The target was a bacterial DUF5615 domain-containing protein.

Target sequence: MKVLLDECVPRKFAALLPGHSVTTVVQAGWKGIANGELLKTASENFDVFISVDRNISFQLNVYAVPVAIIVIHSLSTRLKDIQKFAPAVLKILEQPLTKNFYHVGD

Starting antibody Fv, with heavy (HC) and light (LC) chains each numbered sequentially: VH: EVQLVESGGGLVQPGGSLRLSCAASGFTFSKYDMHWVRQAPGKGLEWVSAINSDGDFTYYADSVKGRFTISRDNSKNTLYLQMNSLRAEDTAVYYCARLFSISNGIITYDAVWGQGTLVTVSS VL: DIQMTQSPSSLSASVGDRVTITCQASQDIDEDVNWYQQKPGKAPKLLIYDSTKLQTGVPSRFSGSGSGTDFTFTISSLQPEDIATYYCQQDHSEKFTFGQGTKVEIK

Folding the sequences together gives this model.
Amino acid sequence: MKVLLDECVPRKFAALLPGHSVTTVVQAGWKGIANGELLKTASENFDVFISVDRNISFQLNVYAVPVAIIVIHSLSTRLKDIQKFAPAVLKILEQPLTKNFYHVGD
Amino acid sequence: EVQLVESGGGLVQPGGSLRLSCAASGFTFSKYDMHWVRQAPGKGLEWVSAINSDGDFTYYADSVKGRFTISRDNSKNTLYLQMNSLRAEDTAVYYCARLFSISNGIITYDAVWGQGTLVTVSS
Amino acid sequence: DIQMTQSPSSLSASVGDRVTITCQASQDIDEDVNWYQQKPGKAPKLLIYDSTKLQTGVPSRFSGSGSGTDFTFTISSLQPEDIATYYCQQDHSEKFTFGQGTKVEIK
């Protein structure tokens, strides 16, 4: 799948997603863009967006979700603290996805 | 044997242009991000620019942005740096480097540097 | 951009001494710090990656530690061949940055 990593996801998390084409928000030139605008733009070229922002579902309650979104729930967003969730993220990526939220973590 | 060989350095006047080349061998060039790093005489290392493995994304230090253009030709295993509007402070040894890279879910931490090519900007 | 502040700028020590060099990042960069050795007229050589991991073929007297913003590079027993300038470098972002360098000399 074509995966977009949110700005706050450690870019080295991409190495834990073998078999997928992973791009960061910074690589795409979309640093600092608000979530609504970001997700609309992402839906044109990406299958899934991965974020650590637990509030993203509340921010999008009034709008249709334009792309599948995986939210990693962790107190720390450092690679060493979220890398344990990579198997669960891979499992989600290997199934048919709908334009909805998928939750991983604590 | 993994090797990087820079060429194209020389003496150039302020405001002039120069194109550096870096020939890569011994590895699959198209799988790796590539970098230019420079070092002014007697000074420390300064990162200059990077380009991702397929060439879609480029990054520049603020000191060179708008004047330098990084590019690559994966069919020729060659990295380039087009340097325009050169200034005296651009005088340095320029290194081609393969540094940290993510490709198809694999992180590469190995570092490979060329020997460097000297650029002198002087009237 | 992420700034890397390295100290000291130079030091002089005897063979066998323990040498410590520090580097501070302007923001939290996890463990995304590398340490390079550069001898005069030569390209830099990677010694330590990911803050603590020793590159293949590098002597075990070299070590690194730290996470977040504060990082340390140590030579446990300085040897004559360790005369060089040492640099920290971050790869946390797509735009890399180097510390200013620390020149190590034998007294």
């Amino acid at each position: 799948m074509k995966v977009l990593l949110d700005e706050c996801v450690p870019r080295k998390f991409a190495a834990l997603l073998p078999g997928h084409s992973v791009t960061t928000v910074v690589q795409a030139g979309w640093k600092g863009i608000a979530n609504g605008e970001l997700l609309k733009t992402a839906s044109e070229n990406f299958d899934v967006f991965i974020s650590v922002d637990r509030n993203i579902s509340f921010q999008l309650n009034v709008y249709a979700v334009p792309v599948a979104i995986i939210v990693i729930h962790s107190l720390s967003t450092r690679l060493k603290d979220i890398q344990k969730f990579a198997p669960a993220v891979l499992k989600i990526l290997e199934q048919p996805l709908t334009k909805n939220f998928y939750h991983v973590g604590d | 044997e993994v090797q990087l060989v820079e060429s194209g350095g020389g003496l150039v006047q302020p405001g002039g242009s120069l194109r550096l080349s870096c020939a890569a061998s011994g590895f699959t060039f198209s799988k790796y991000d590539m970098h230019w790093v420079r070092q002014a005489p007697g000074k420390g290392l300064e990162w200059v620019s990077a380009i991702n493995s397929d060439g879609d994304f480029t990054y520049y230090a603020d000191s060179v942005k708008g004047r330098f253009t990084i590019s690559r030709d994966n069919s020729k295993n060659t990295l380039y740096l087009q340097m325009n509007s050169l200034r005296a402070e651009d005088t340095a040894v320029y290194y081609c480097a393969r540094l940290f890279s993510i490709s198809n879910g694999i992180i590469t931490y190995d570092a490979v540097w060329g020997q460097g090519t000297l650029v002198t900007v002087s009237s | 951009d992420i700034q890397m502040t390295q100290s000291p700028s130079s030091l002089s020590a005897s063979v066998g001494d323990r040498v410590t060099i520090t580097c501070q990042a302007s923001q939290d960069i996890d463990e995304d710090v590398n340490w390079y050795q550069q001898k005069p007229g030569k390209a830099p050589k990677l010694l330590i990656y990911d803050s603590t991991k020793l590159q293949t073929g590098v002597p075990s007297r070299f070590s690194g530690s730290g996470s977040g913003t504060d990082f340390t590079f140590t030579i446990s027993s300085l040897q004559p061949e360790d005369i060089a300038t040492y640099y920290c470098q971050q790869d946390h972002s797509e735009k890399f940055t180097f510390g200013q360098g620390t020149k190590v000399e034998i007294k």

All structures and binding outcomes here were predicted by modeling, not measured.

## Variant 1: LC D30E and LC E94D

LC D30, in CDR-L1, packed against target R78, while LC E94, in CDR-L3, lay against target R11 and hydrogen-bonded to T24. With both swaps, the binder was a stronger predicted hit than the starting design and became the current lead.

LC E30 kept R78 and added a hydrogen bond to the backbone of target L79. LC D94 formed a salt bridge with R11, and LC E31 gained one with R78. Better pairing of acids with arginines probably helped, though neither swap was tested alone.

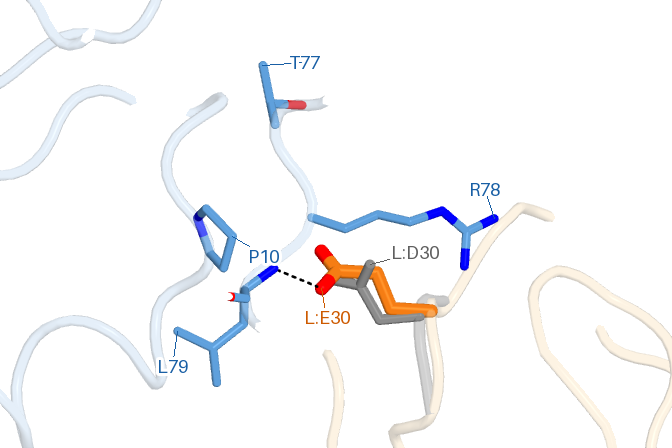
LC D30E near target P10, T77, R78 and L79, with the old side chain gray, the new one orange and target residues blue. These views use one predicted model apiece and draw its polar contacts as dashes; a bond that most other predictions lack is treated as absent in the text.

## Variant 2: HC I102W and LC D94E

HC I102, in CDR-H3, rested on target K12 and the helical A15, and LC D94 paired with target R11. The predicted call was reduced binding, so the current lead stayed.

HC W102 kept those neighbors and reached R11, while LC E94 retained the salt bridge. The contacts showed no obvious loss, though tryptophan may have been too bulky against the helix.

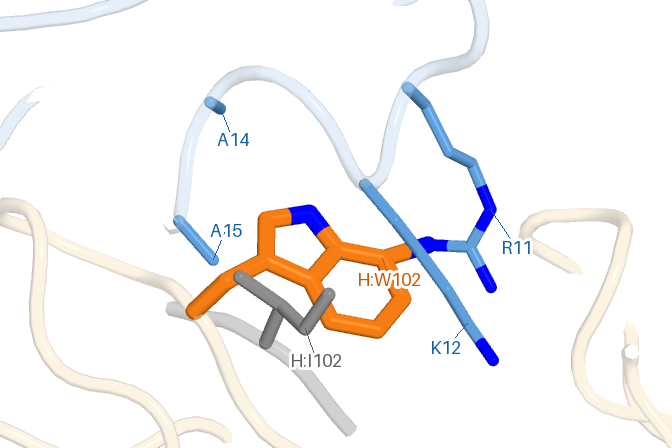
HC I102W beside target R11, K12, A14 and A15.

## Variant 3: HC F57Y and LC E30S

HC F57, in CDR-H2, covered target T23 and Q27, while LC E30 held target R78 and the L79 backbone. The takeaway was that modeled binding deteriorated, and both swaps were dropped.

HC Y57 packed much as phenylalanine had, but LC S30 only grazed R78. The short, neutral serine was the likelier problem.

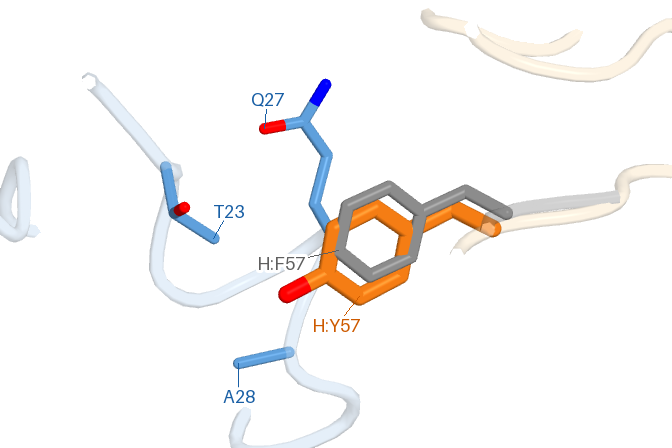
HC F57Y with target T23, Q27 and A28.

## Variant 4: LC D32P and LC D91W

LC D32 and LC D91, from CDR-L1 and CDR-L3, both formed salt bridges with target K12, and D91 also made a backbone hydrogen bond to R11. With these swaps, predicted binding appeared greatly diminished, and the variant was discarded.

The complex could not be modeled reliably, leaving no contacts to interpret. Removing charge around the lysine, constraining a loop and adding bulk could each have contributed.

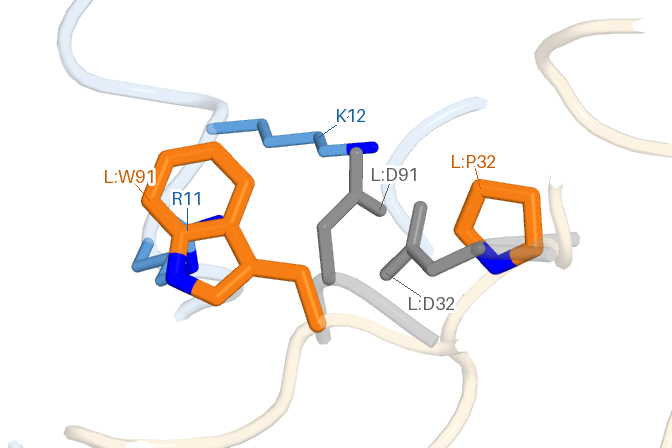
LC D91W and D32P, overlaid on the earlier design's pose, near target R11 and K12.

## Variant 5: HC I102V and LC D32E

HC I102 touched target K12 and A15, and LC D32 paired with the same lysine. Once both swaps were made, the modeled interaction was severely undermined, and the current lead stood.

HC V102 touched K12, A14 and A15, and LC E32 kept the salt bridge, so the contacts did not explain the drop. Even conservative swaps may have disturbed a close fit around K12.

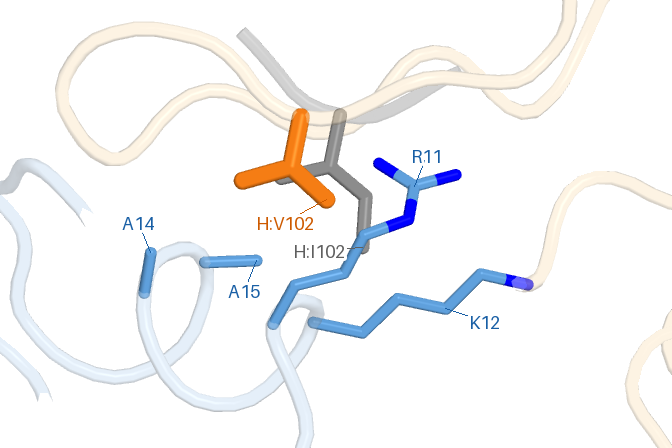
HC I102V against target R11, K12, A14 and A15.

## Variant 6: LC D32E and LC D50W

LC D50, in CDR-L2, joined LC D32 in pairing with target K12. Predicted affinity decreased sharply relative to the current lead, and neither swap was kept.

LC E32 still reached K12, but LC W50 packed on target L79 instead, and LC E31 lost its bridge to R78. Hydrophobic contact apparently could not replace charge pairing. D32E, shared with the previous variant, was also suspect.

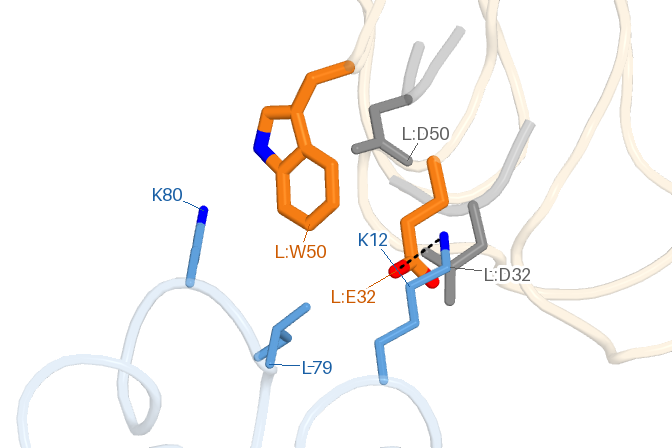
LC D50W and D32E near target K12, L79 and K80.

## Variant 7: HC F100M and HC A111D

In CDR-H3, HC F100 packed against target K12, whereas HC A111 had no stable contact. This binder was a stronger predicted hit and became the current lead.

HC M100 only brushed R11 and K12, and HC D111 made no lasting contact. Their neighbors gained, however: HC Y109 hydrogen-bonded to K12, HC I107 packed against it, and HC I102 reached A14. The pair may have let the loop settle better on the helix.

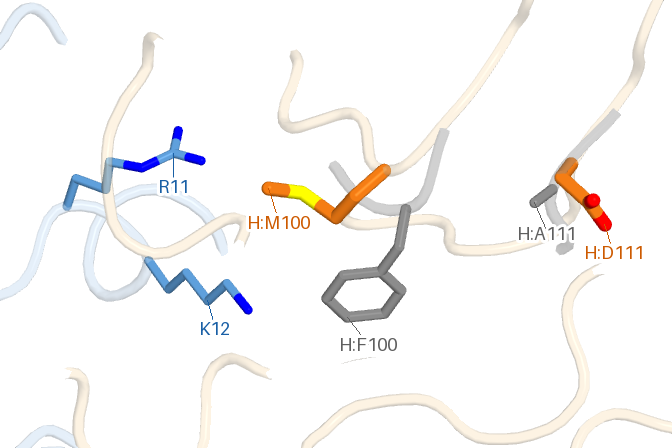
HC F100M and A111D with target R11 and K12.

## Variant 8: HC G105N and HC Y109M

HC G105, in CDR-H3, skimmed target A14, A15, L17 and P18, while HC Y109 hydrogen-bonded to target K12. The prediction was reduced binding, leaving the current lead unchanged.

HC N105 packed on P18, but HC M109 lost touch with the target and HC I102 left A14. Losing tyrosine's hydroxyl or glycine's backbone freedom could have been responsible.

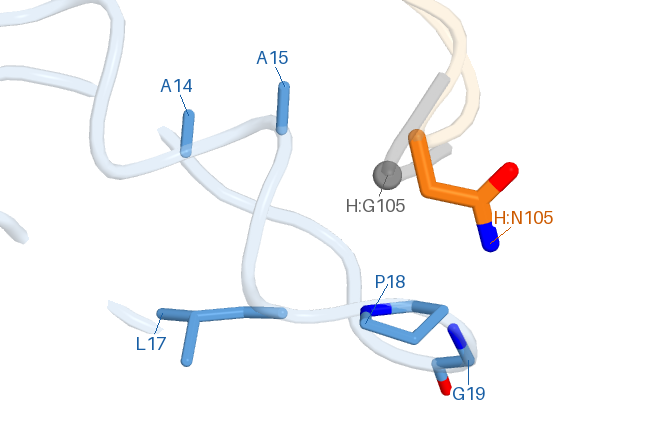
HC G105N near target A14, A15, L17, P18 and G19.

## Variant 9: LC D28Y and LC E30P

LC D28, in CDR-L1, formed a salt bridge with target R78, and LC E30 engaged R78 and the L79 backbone. Modeled binding deteriorated, so the pair was set aside.

Both new residues made only glancing contact with R78, which also lost its hydrogen bond from framework residue LC S67. Stripping acids from around this arginine was the likely cost.

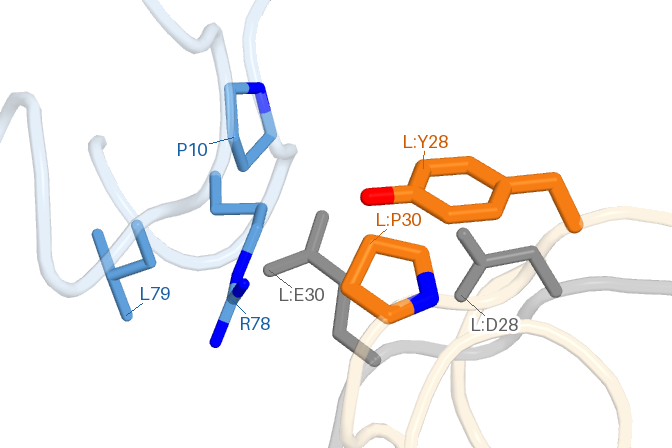
LC E30P and D28Y beside target P10, R78 and L79.

## Variant 10: LC E30R and LC S93F

LC E30 sat against target R78 and L79, and LC S93, in CDR-L3, made a backbone hydrogen bond to target R11. In this variant, predicted binding appeared much diminished, and the current lead remained.

LC R30 turned to target P10 and the C8 backbone, while LC D28 and LC S67 lost their bonds to R78, plausibly through repulsion between the arginines. LC F93 scarcely met R11. New contacts from LC D94 to target Q27 did not compensate.

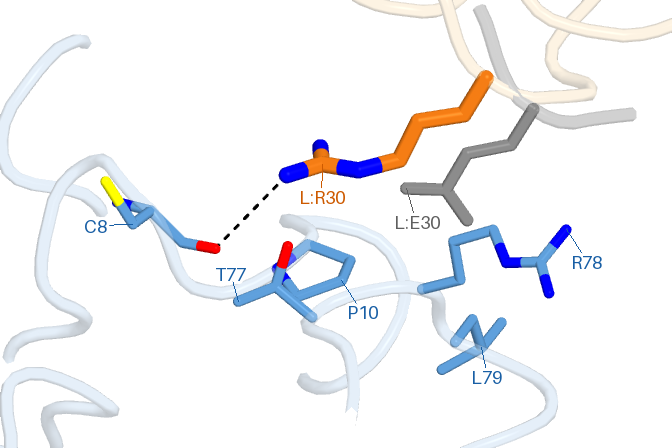
LC E30R among target C8, P10, T77, R78 and L79.

## Variant 11: LC D28E and LC E30L

LC D28 and LC E30 both contacted target R78, with E30 also bonding to the L79 backbone. These swaps undermined the modeled interaction and were not carried forward.

LC E28 preserved the salt bridge, and LC L30 packed on P10 and R78. Leucine's side chain cannot hydrogen-bond, so packing alone seemed a poor substitute for glutamate.

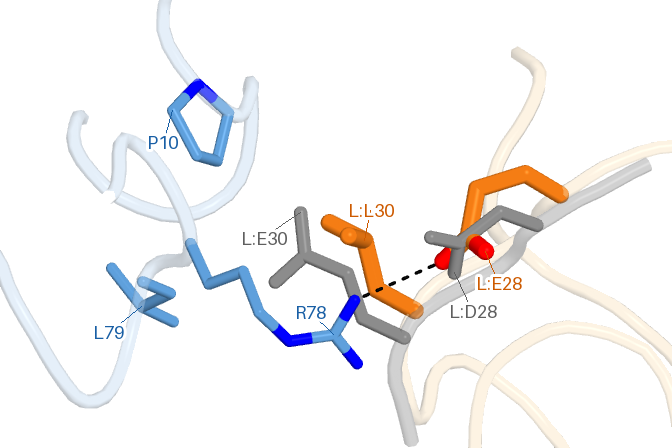
LC E30L and D28E near target P10, R78 and L79.

## Variant 12: HC I102Y and LC E30V

HC I102 covered target K12, A14 and A15, while LC E30 held target R78 and L79. Predicted affinity fell far below that of the current lead, which was retained.

HC Y102 hydrogen-bonded to R11 and Q27 but left K12 and A15, and LC V30 hardly reached R78. The new bonds probably could not offset weakening both patches.

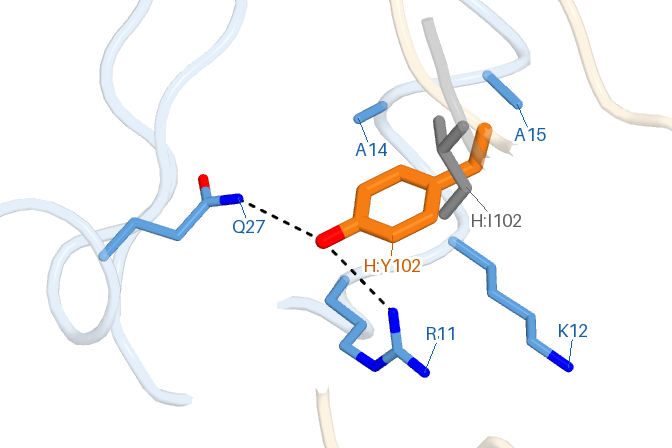
HC I102Y with target R11, K12, A14, A15 and Q27.

## Variant 13: HC I106R and LC E31D

HC I106, in CDR-H3, grazed target A15, and LC E31, in CDR-L1, formed salt bridges with target R78 and K80. The binder was a stronger predicted hit and became the current lead.

HC R106 still only grazed A15, while LC D31 gave up the bridges and just brushed K80. The contacts did not explain the gain, but those bridges were evidently dispensable here.

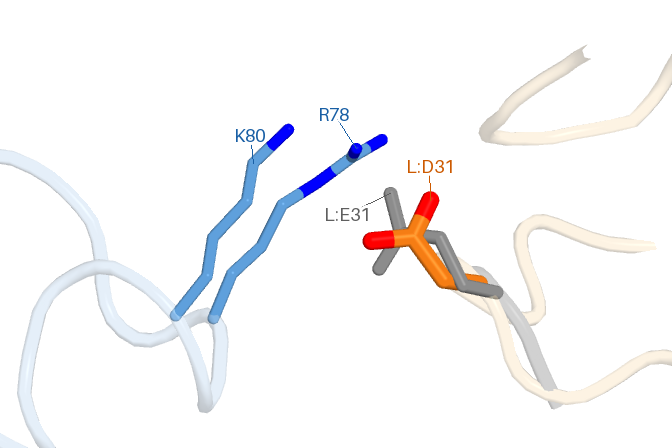
LC E31D near target R78 and K80.

## Variant 14: HC Y59F and LC D31Y

HC Y59, in CDR-H2, hydrogen-bonded to target Q27, and LC D31 lightly touched target K80. The predicted call was essentially unchanged binding, so the current lead stayed.

HC F59 packed on Q27, LC Y31 packed on K80, and LC D94 gained a hydrogen bond to Q27. Either both positions were tolerant or small effects canceled.

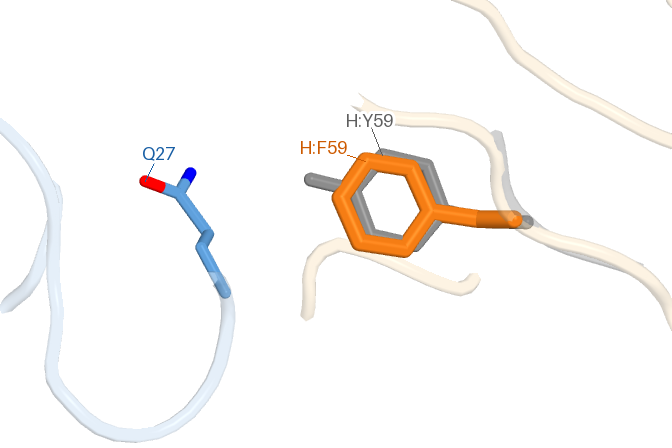
HC Y59F beside target Q27.

## Variant 15: HC G105L and LC D31E

HC G105 skimmed the target from A14 through P18, and LC D31 brushed target K80. Modeled binding deteriorated, and both swaps were dropped.

LC E31 regained the K80 salt bridge, but HC L105 made little contact and HC I102 lost A14 and A15. As in variant 8, replacing glycine may have shifted CDR-H3, although D31E also reversed part of the preceding gain.

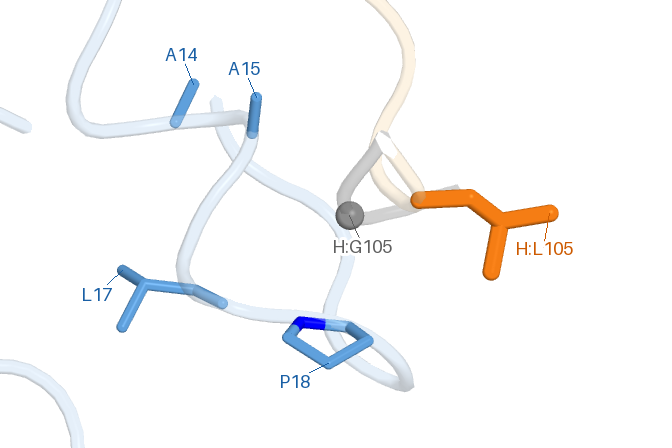
HC G105L near target A14, A15, L17 and P18.

## Variant 16: LC D91N and LC F96Y

In CDR-L3, LC D91 paired with target K12 and made a backbone hydrogen bond to R11, which LC F96 grazed. With these swaps, predicted binding appeared sharply diminished, and the current lead stood.

LC N91 kept the backbone bond but lost the salt bridge, while LC Y96 had no persistent contact. Because asparagine resembles aspartate without the charge, that lost charge was the likeliest cause.

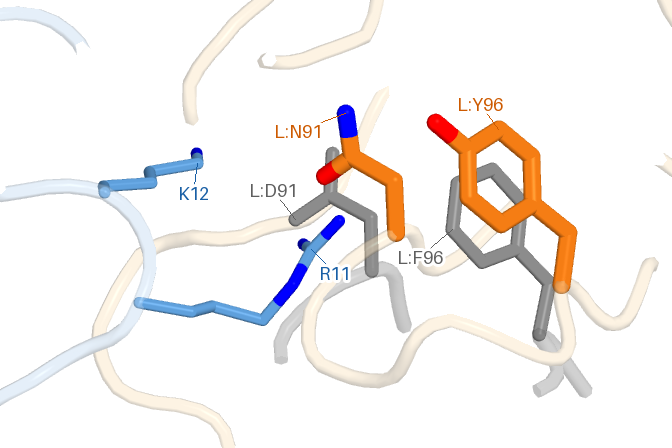
LC D91N and F96Y with target R11 and K12.

## Variant 17: HC F57Y and LC S93A

HC F57 lay on target T23 and Q27, and LC S93 made a backbone hydrogen bond to target R11. The modeled interaction was preserved at about the level of the current lead, which was kept.

HC Y57 still packed on Q27, and LC A93 retained the backbone bond, suggesting that serine's hydroxyl was unnecessary. The apparent tolerance of F57Y also pointed toward LC E30S as the liability in variant 3.

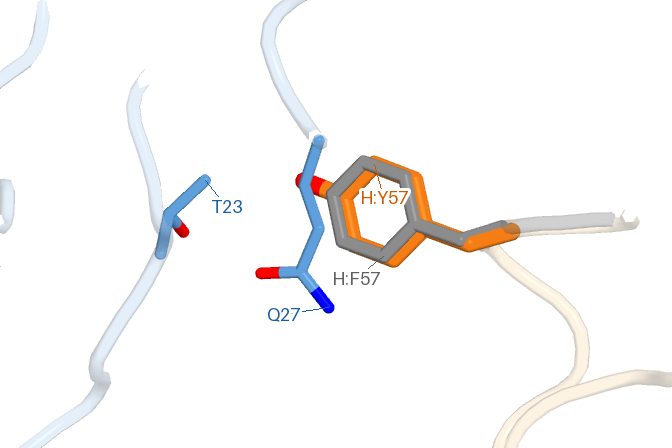
HC F57Y beside target T23 and Q27.

## What this target wants from a binder

The best design was variant 13, carrying HC F100M, I106R and A111D with LC D30E, E31D and E94D. It had a confidently modeled interface and was predicted to bind far better than the start.

Final sequence: VH: EVQLVESGGGLVQPGGSLRLSCAASGFTFSKYDMHWVRQAPGKGLEWVSAINSDGDFTYYADSVKGRFTISRDNSKNTLYLQMNSLRAEDTAVYYCARLMSISNGRITYDDVWGQGTLVTVSS VL: DIQMTQSPSSLSASVGDRVTITCQASQDIEDDVNWYQQKPGKAPKLLIYDSTKLQTGVPSRFSGSGSGTDFTFTISSLQPEDIATYYCQQDHSDKFTFGQGTKVEIK

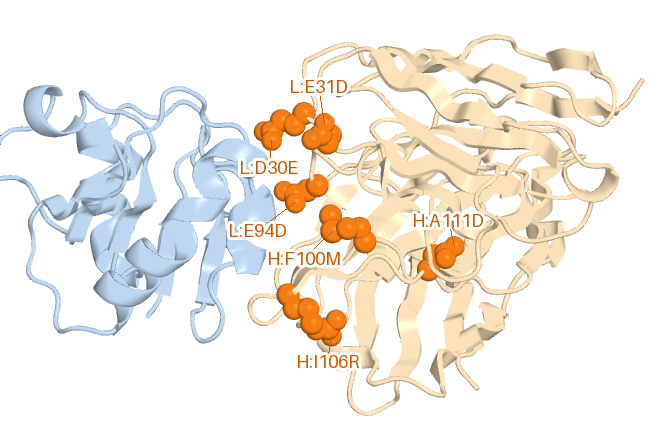
The final complex, with the target pale blue, the binder pale orange and side chains differing from the start as orange spheres.

The predictions favored acidic residues facing the target's basic ones. Target K12 was best served by LC D32, D50 and D91, with a hydrogen bond from HC Y109. Target R11 paired with LC D94 and took backbone hydrogen bonds from LC 91 to 93. The target loop at R78 and L79 favored an acid at LC 28 and glutamate at LC 30, supported by LC S67.

Around these charges, the models preferred isoleucines at HC 102 and 107 against the helix bearing K12 and A15, glycine at HC 105, and aromatic rings at HC 57 and 59 near target Q27. LC 31 appeared to need no salt bridge.

Although swaps always came in pairs, the predictions argued against neutralizing or lengthening the aspartates around K12, replacing LC E30 (especially with a positive charge), or putting bulky rings at HC 102 or LC 93.